Side-chain replacements in a nanobody against a Saccharopolyspora sugar kinase

The target is a sugar (pentulose or hexulose) kinase from Saccharopolyspora.

Target sequence: MPRTFAETLSFVLRYQAESAEDVAARLRQLGLLGATAEWLEGVAAGAVFASDLEQRALAQVLRVPLEYFADPRTTALVDAVLVLTAALQQRNMQLVGPCRCGSVSAQDYLALYAALLLGSSVNS

Starting nanobody, numbered sequentially along the chain: EVQLVESGGGLVQAGGSLGLSCSASGLIFSDSSMGWYRQAPGKQREFVARIFRKGSTDYADTVKGRFTISRDNAKNTVYLQMNSLKPEDTAVYYCSSLDKSWNNYWGQGTLVTVSS

Computed backbone of the complex, before any changes:
Amino acid sequence: MPRTFAETLSFVLRYQAESAEDVAARLRQLGLLGATAEWLEGVAAGAVFASDLEQRALAQVLRVPLEYFADPRTTALVDAVLVLTAALQQRNMQLVGPCRCGSVSAQDYLALYAALLLGSSVNS
Amino acid sequence: EVQLVESGGGLVQAGGSLGLSCSASGLIFSDSSMGWYRQAPGKQREFVARIFRKGSTDYADTVKGRFTISRDNAKNTVYLQMNSLKPEDTAVYYCSSLDKSWNNYWGQGTLVTVSS
């Protein structure tokens, strides 16, 4: 069965290691004035519904494609990048930076994934 | 190791009441958001109730007004008081915690059967 929105959100929040307060503050800077740490925790726990607008803002703040939450292929790709990036950080590898142009696409993640794989295989 | 242990499940008549409790260990309870979920046979697990670190609560629409979640930080325990039970409340009830690092932990579950 496909992973829920809440499970997918919790996964990316965990790998980015940011506090609920910091994420909520960035959401408020995007105009979601009702975003609180408790609201975010409720959404991540599956207790609170996130509207389409709120999901878009979450994708932007967390620097993932909006499709991450709905498309299984994009979910798998982004998860793989998150896991691989974390593993490389443990080995003191230089990390890819998120796009600062507003939104990040699945195509951006494909490029990141390919770059991470080439970096890993070139040195073996 | 984080452990969540549910208790209080059993058989109850429709219209009756039942209290569940969940003891937590291996975590910083005061920093955790605690919740109850349930899963009926052949169905997906669904949210029932959540109590946040500062004591605010949230409920599924299907249980509002009938169920009450509470917590006792001194005992590392979260409770679910279930009143006016219906046969459709029959399920395995799971305790859940969400910590500040977004780790989600689950108990083993306790069976609640509501007979008509």

All structures and outcomes described here come from computed predictions rather than from measurement.

1. The first variant makes two replacements in the binder, D31S in CDR1 and F52W in CDR2. D31 has no stable contact with the target, while F52 rests on the target's helical residues E38, E41 and G42. Consider this pair, which is predicted to worsen binding greatly. No reliable bound structure emerges. Tryptophan may be too bulky to lie against the helix, although the two replacements are not separated here. The starting design remains the parent sequence, the best so far and the basis for the next variant.

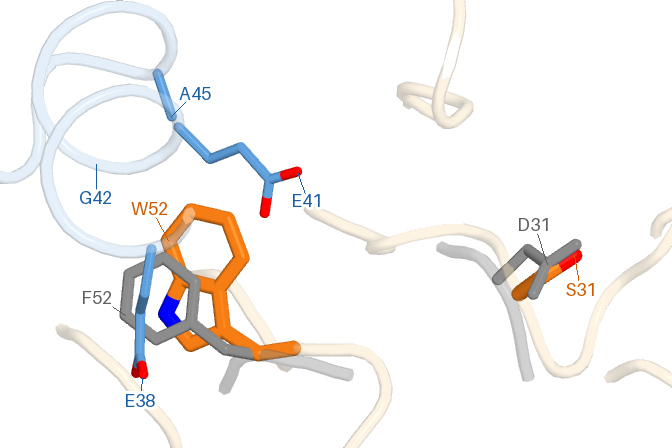
F52W and D31S with target E38, E41, G42 and A45, showing old side chains in gray, new ones in orange and target residues in blue. Each close-up shows one of several predicted models, with close polar atoms joined by dashes; the text goes by what most predictions agree on, which may be fewer bonds.

2. L98K and S101W both fall in CDR3, where L98 grazes target E41, A44 and A45 and S101 just reaches target R14. Were the binder to take on both, the expected result would be a large loss of binding. The variant cannot be placed on the target with confidence. A charge beside two alanines could be costly, as could a large ring in place of serine, but neither can be singled out. Both are dropped.

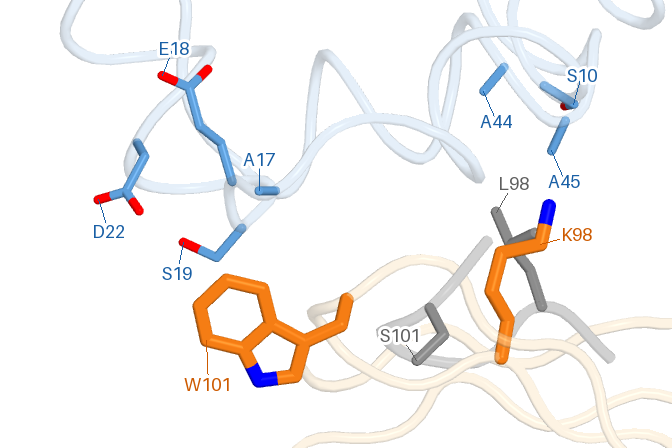
S101W and L98K with target S10, A17, E18, S19, D22, A44 and A45.

3. F52H and D58F alter CDR2. F52 lies against target E38, E41 and G42, and D58 only brushes the target's loop residues A47 and V48. The predicted effect on binding is positive. H52 stays against E38 and E41, gives up G42 and forms a hydrogen bond to E41, while F58 settles onto V48. Either change could account for the gain on this evidence, with a nonpolar ring plausibly suiting valine better than a carboxylate does. This variant becomes the parent sequence.

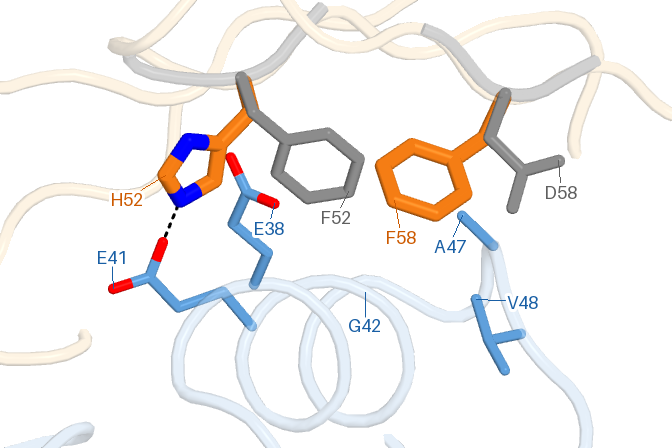
F52H and D58F with target E38, E41, G42, A47 and V48.

4. W102F changes a CDR3 residue that nestles among target L13, R14, A20, L40, E41 and A44. W102 also hydrogen-bonds to the backbone of target E18 and, through its own backbone, to R14. The prediction flags this replacement as lowering affinity. F102 keeps the backbone bond and the contacts with L13, A20 and A44, but loses the remaining packing and the bond to E18. The likely reason is that phenylalanine fills less space and has no ring NH to donate. W102 stays.

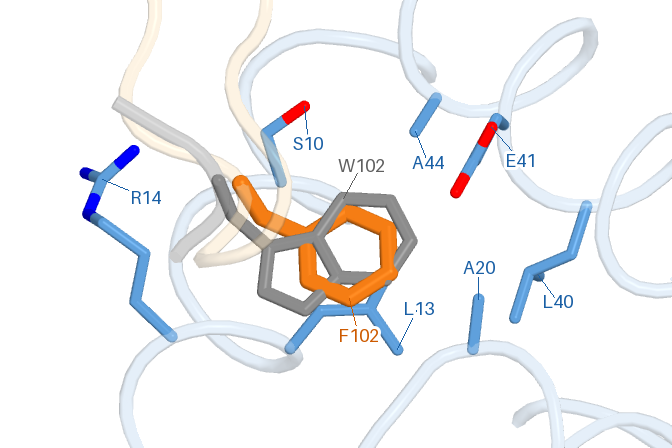
W102F with target S10, L13, R14, A20, L40, E41 and A44.

5. S56R and W102E introduce charges into CDR2 and CDR3. S56 hydrogen-bonds to target E38, and W102 occupies the pocket lined by target L13, A20, L40 and A44. Predicted affinity is classed as severely compromised. There is no dependable structure from which to read new contacts. Burying a carboxylate among nonpolar side chains is probably expensive, though R56 may share the blame. The parent sequence is unchanged.

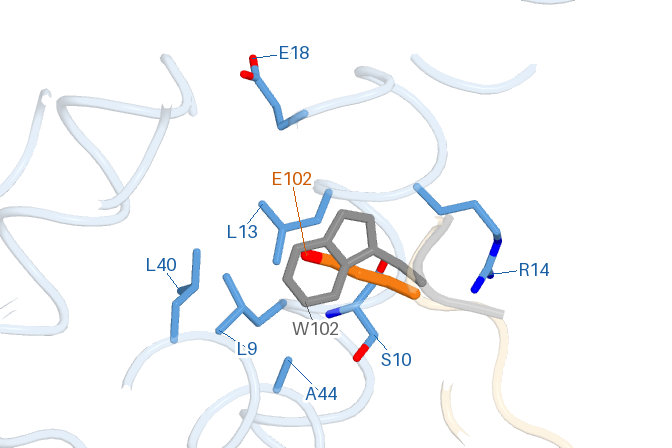
W102E, with the variant laid onto the earlier design's pose, among target L9, S10, L13, R14, E18, L40 and A44.

6. S56D replaces only the serine that hydrogen-bonds to target E38. Checked in silico, it looks like a major downgrade, and the binder finds no convincing position on the target. Aspartate normally cannot donate a hydrogen bond as the serine hydroxyl can, and it would put a negative charge beside a glutamate, so an attraction probably turns into a repulsion. S56 is retained.

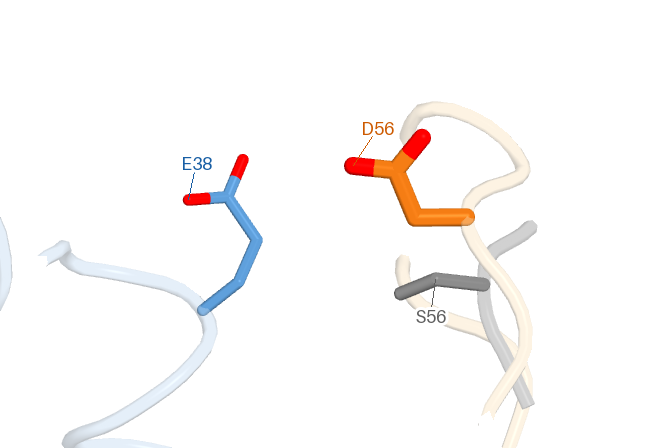
S56D with target E38.

7. S56Y and F58Y put tyrosines into CDR2, where S56 bonds to target E38 and F58 leans on target V48. Consider this combination, which tends to worsen binding in the prediction. Y56 lies against E38 without the hydrogen bond, Y58 touches both A47 and V48, and binder K54 gains a salt bridge to E38. Added contacts therefore need not make a better design. Losing the serine's bond may outweigh them, but the contacts alone do not settle the cause. Neither tyrosine is kept.

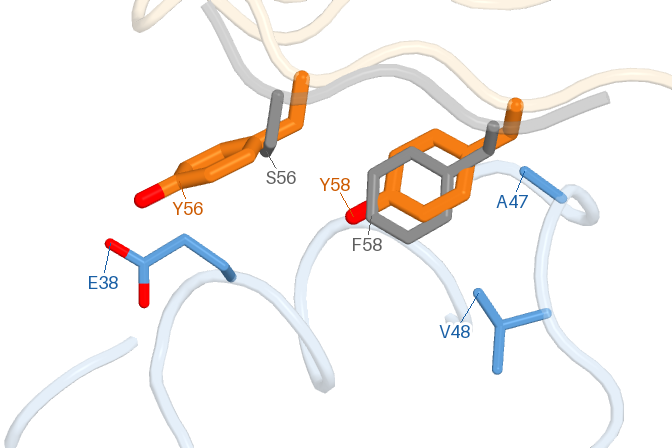
F58Y and S56Y with target E38, A47 and V48.

8. F58Y now comes with W102I. In the parent sequence, F58 contacts target V48, and W102 fills its pocket while bonding to the backbone of target E18. Were the binder to adopt both, the computed result would be a steep loss of binding. No trustworthy complex is obtained. Isoleucine is nonpolar but lacks the broad ring and its NH, which suggests that hydrophobicity alone is insufficient, although Y58 may contribute too. The variant is set aside.

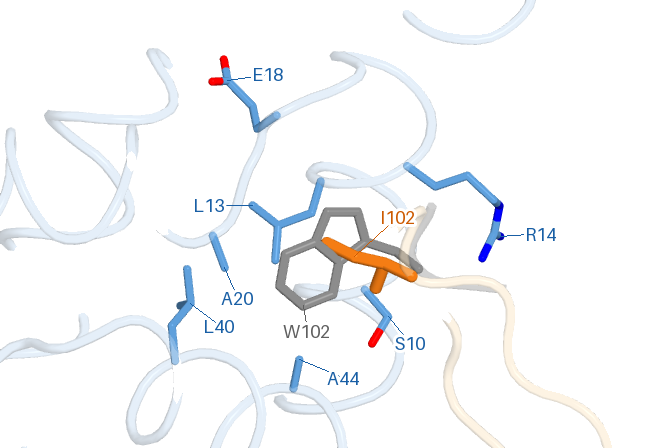
W102I, with the variant laid onto the earlier design's pose, among target S10, L13, R14, E18, A20, L40 and A44.

9. F58V and W102Y shrink the side chain on target V48 and exchange the ring held between target L13, L40 and their neighbors. The modelled effect on binding is strongly negative, and the binder's placement becomes uncertain. Valine may be too short to reach the target loop, and tyrosine may be a poor match for the pocket, but this variant cannot distinguish the two. The parent sequence keeps F58 and W102.

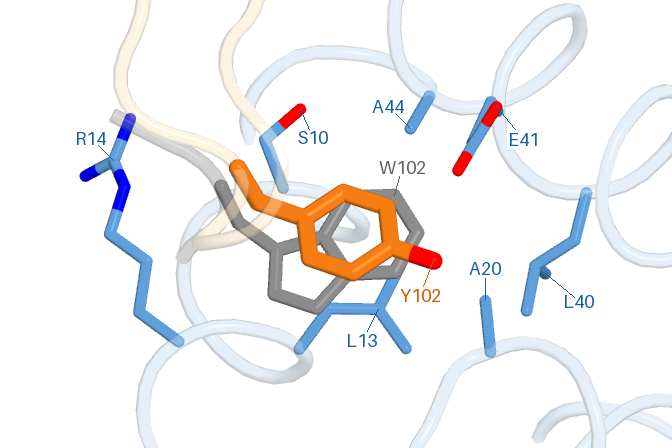
W102Y with target S10, L13, R14, A20, L40, E41 and A44.

10. S101F and N103D flank binder W102, at positions that each make only glancing contact with target R14. Predicted affinity is flagged as down. D103 forms a salt bridge with R14, while F101 still hardly meets it. The contacts do not explain the decline. Possibly the ring adds bulk with no return, or the salt bridge fails to repay the cost of stripping water from its charges. Neither replacement goes forward.

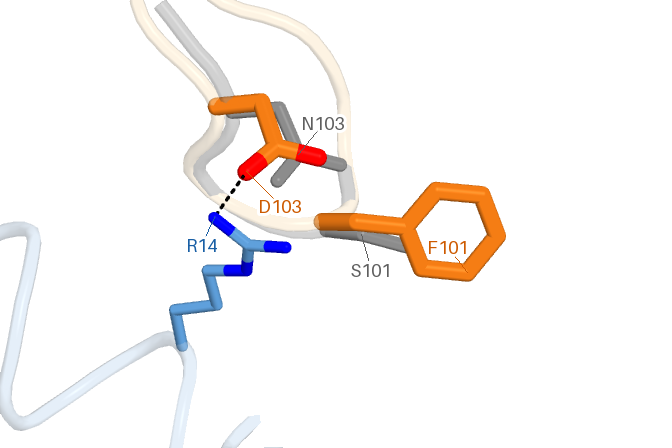
N103D and S101F with target R14.

11. H52F restores the starting residue in place of a histidine that touches target E38 and E41 and hydrogen-bonds to E41. Predicted affinity is classed as improved. F52 covers E38, E41 and G42, although the hydrogen bond goes and binder R50 loses contact with target A47. Glycine leaves a flat patch on a helix, which a phenyl ring probably covers better. This new parent sequence differs from the start only by D58F, so the gain in variant 3 can now be traced to that replacement.

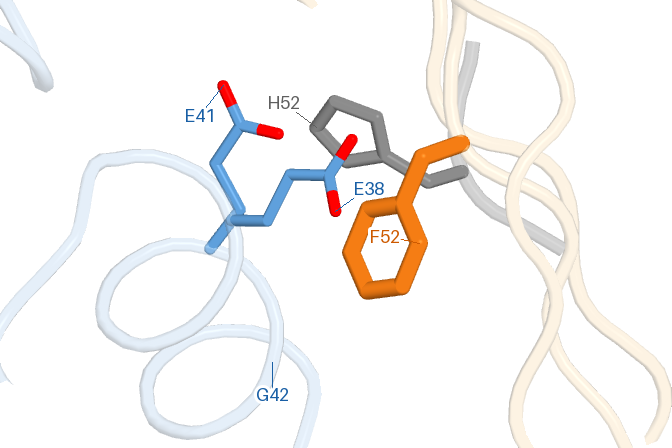
H52F with target E38, E41 and G42.

12. W102Y is made alone, replacing the tryptophan that sits among target L13, R14, A20, L40, E41 and A44 and bonds to the E18 backbone. Checked computationally, it looks like a severe downgrade, with no credible bound arrangement. Tyrosine is thus damaging even without F58V. Its ring is smaller than tryptophan's, and its hydroxyl may point into nonpolar surroundings, which could explain why phenylalanine kept a defined placement and tyrosine does not. W102 remains.

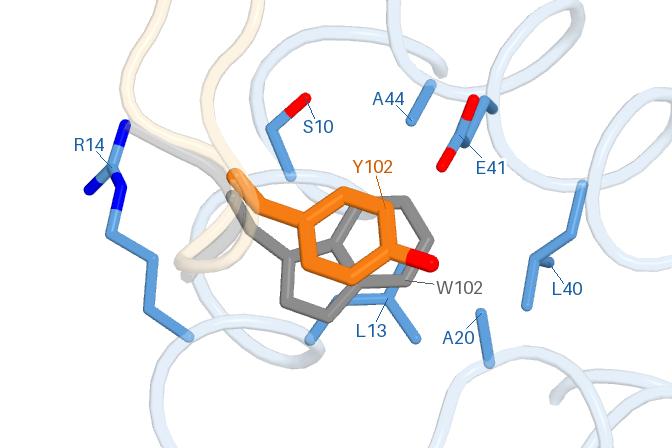
W102Y with target S10, L13, R14, A20, L40, E41 and A44.

13. F58L and S101G act on CDR2 and CDR3. In the current parent sequence, F58 rests on target A47 and V48, and S101 skims target R14. Consider these replacements, which are predicted to improve binding. L58 lies against A47 alone, and G101 remains in marginal contact with R14, so no new contact accounts for the gain. Leucine may fit the target loop more comfortably, or glycine may give the backbone freedom to seat W102. Both enter the parent sequence, with their separate contributions unknown.

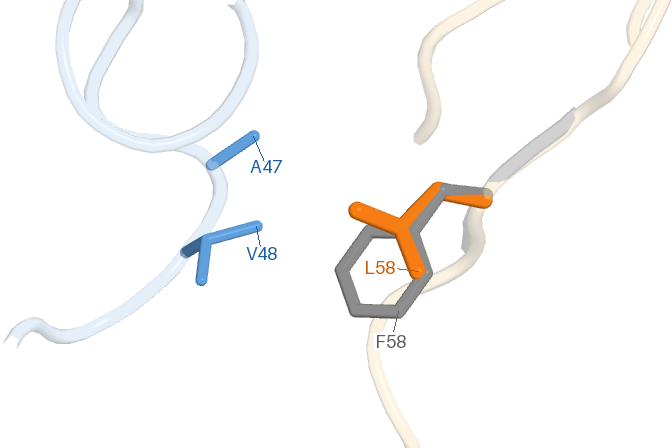
F58L with target A47 and V48.

14. D31E in CDR1 and K100R in CDR3 preserve the charges of two residues that have no persistent contact with the target. Were the binder to take on both, predicted binding would be about the same. E31 stays unengaged, while R100 forms a salt bridge with target E21. Such a pairing at the edge of an interface probably competes with water and adds little. The parent sequence stands.

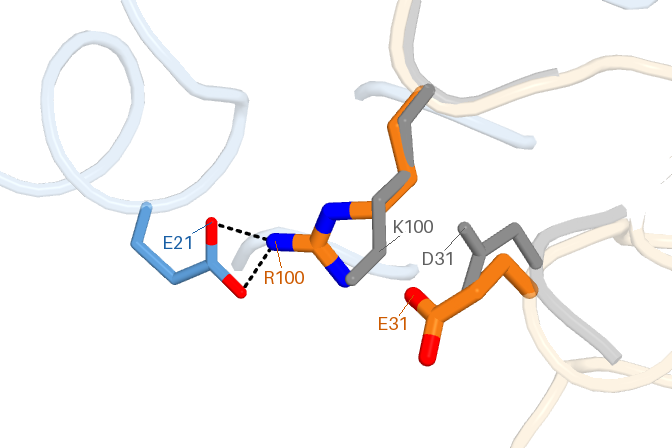
K100R and D31E with target E21.

15. D31E on its own lengthens an acidic side chain that has no regular partner on the target. The computed effect on binding is essentially neutral. E31 finds no partner either, presumably because the position lies outside the interface. This also argues against a gain and a loss having cancelled in the previous variant. D31 is kept.

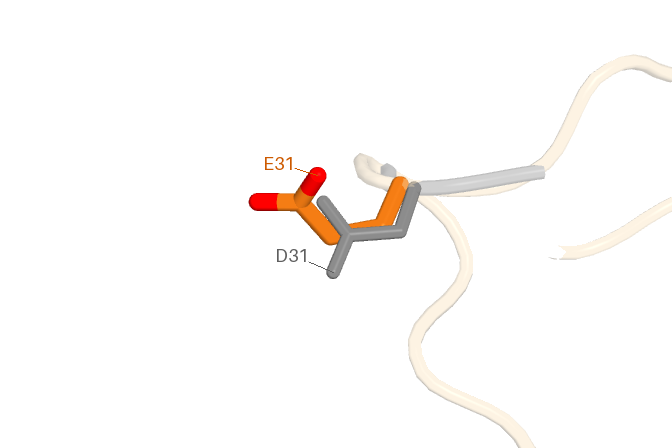
D31E, with no target residue close enough to be drawn.

16. L98G and G101V redistribute bulk within CDR3. L98 now presses against target E41, and G101 lightly touches target R14. The prediction flags affinity as sharply down. The binder shifts on the target, neither new residue holds a stable contact, and W102 loses its backbone hydrogen bond to R14. Removing leucine may deprive the loop of support, while branched valine may restrict the backbone beside W102, and either could cause the shift. Neither is adopted.

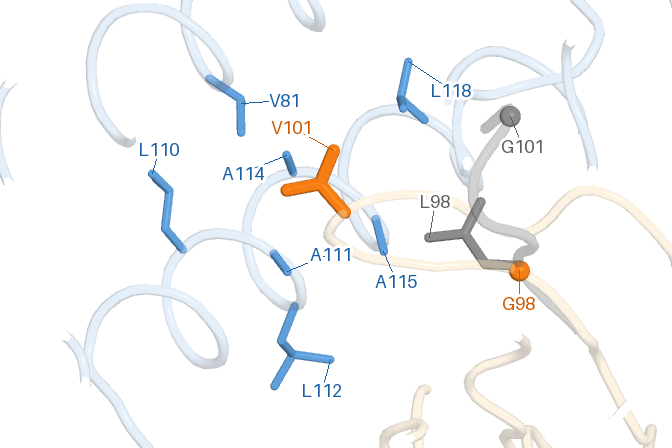
G101V and L98G, with the old binder laid onto the new pose, alongside target V81, L110, A111, L112, A114, A115 and L118.

The best design overall is variant 13, which differs from the start by D58L and S101G. It is predicted to bind far better than the starting nanobody, and its interface is modelled with confidence.

Final sequence: EVQLVESGGGLVQAGGSLGLSCSASGLIFSDSSMGWYRQAPGKQREFVARIFRKGSTLYADTVKGRFTISRDNAKNTVYLQMNSLKPEDTAVYYCSSLDKGWNNYWGQGTLVTVSS

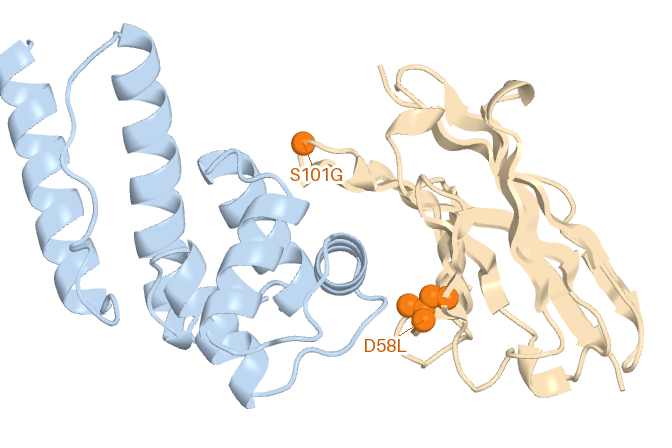
The whole final complex, with the target in pale blue, the binder in pale orange and the side chains that differ from the start as orange spheres.

Against this target, the predictions favor tryptophan at binder position 102. It fills the pocket formed by target L13, R14, A20, L40, E41 and A44 and hydrogen-bonds to E18 and R14, and even phenylalanine and tyrosine fall short. Nearby, they favor leucine at 98, against target E41, and a small residue at 101, though both positions were changed only in paired replacements.

In CDR2, the predictions prefer phenylalanine at 52 over target E38 and G42, serine at 56 as a small hydrogen-bond donor to E38, and a nonpolar leucine or phenylalanine at 58 by target A47. The remaining contacts come from binder residues that were never varied: R53 forms a salt bridge with target E41, Y37 bonds to the backbone of target A45, and R50 and F47 rest on target A45 and A47, respectively.

The predictions argue against replacing W102 or placing an acid at 56 and, less certainly, against enlarging 52 or 101 or giving up L98. Variants with extra salt bridges to target R14, E21 or E38 bring no predicted gain, so well-fitted nonpolar contacts and the existing hydrogen bonds deserve priority.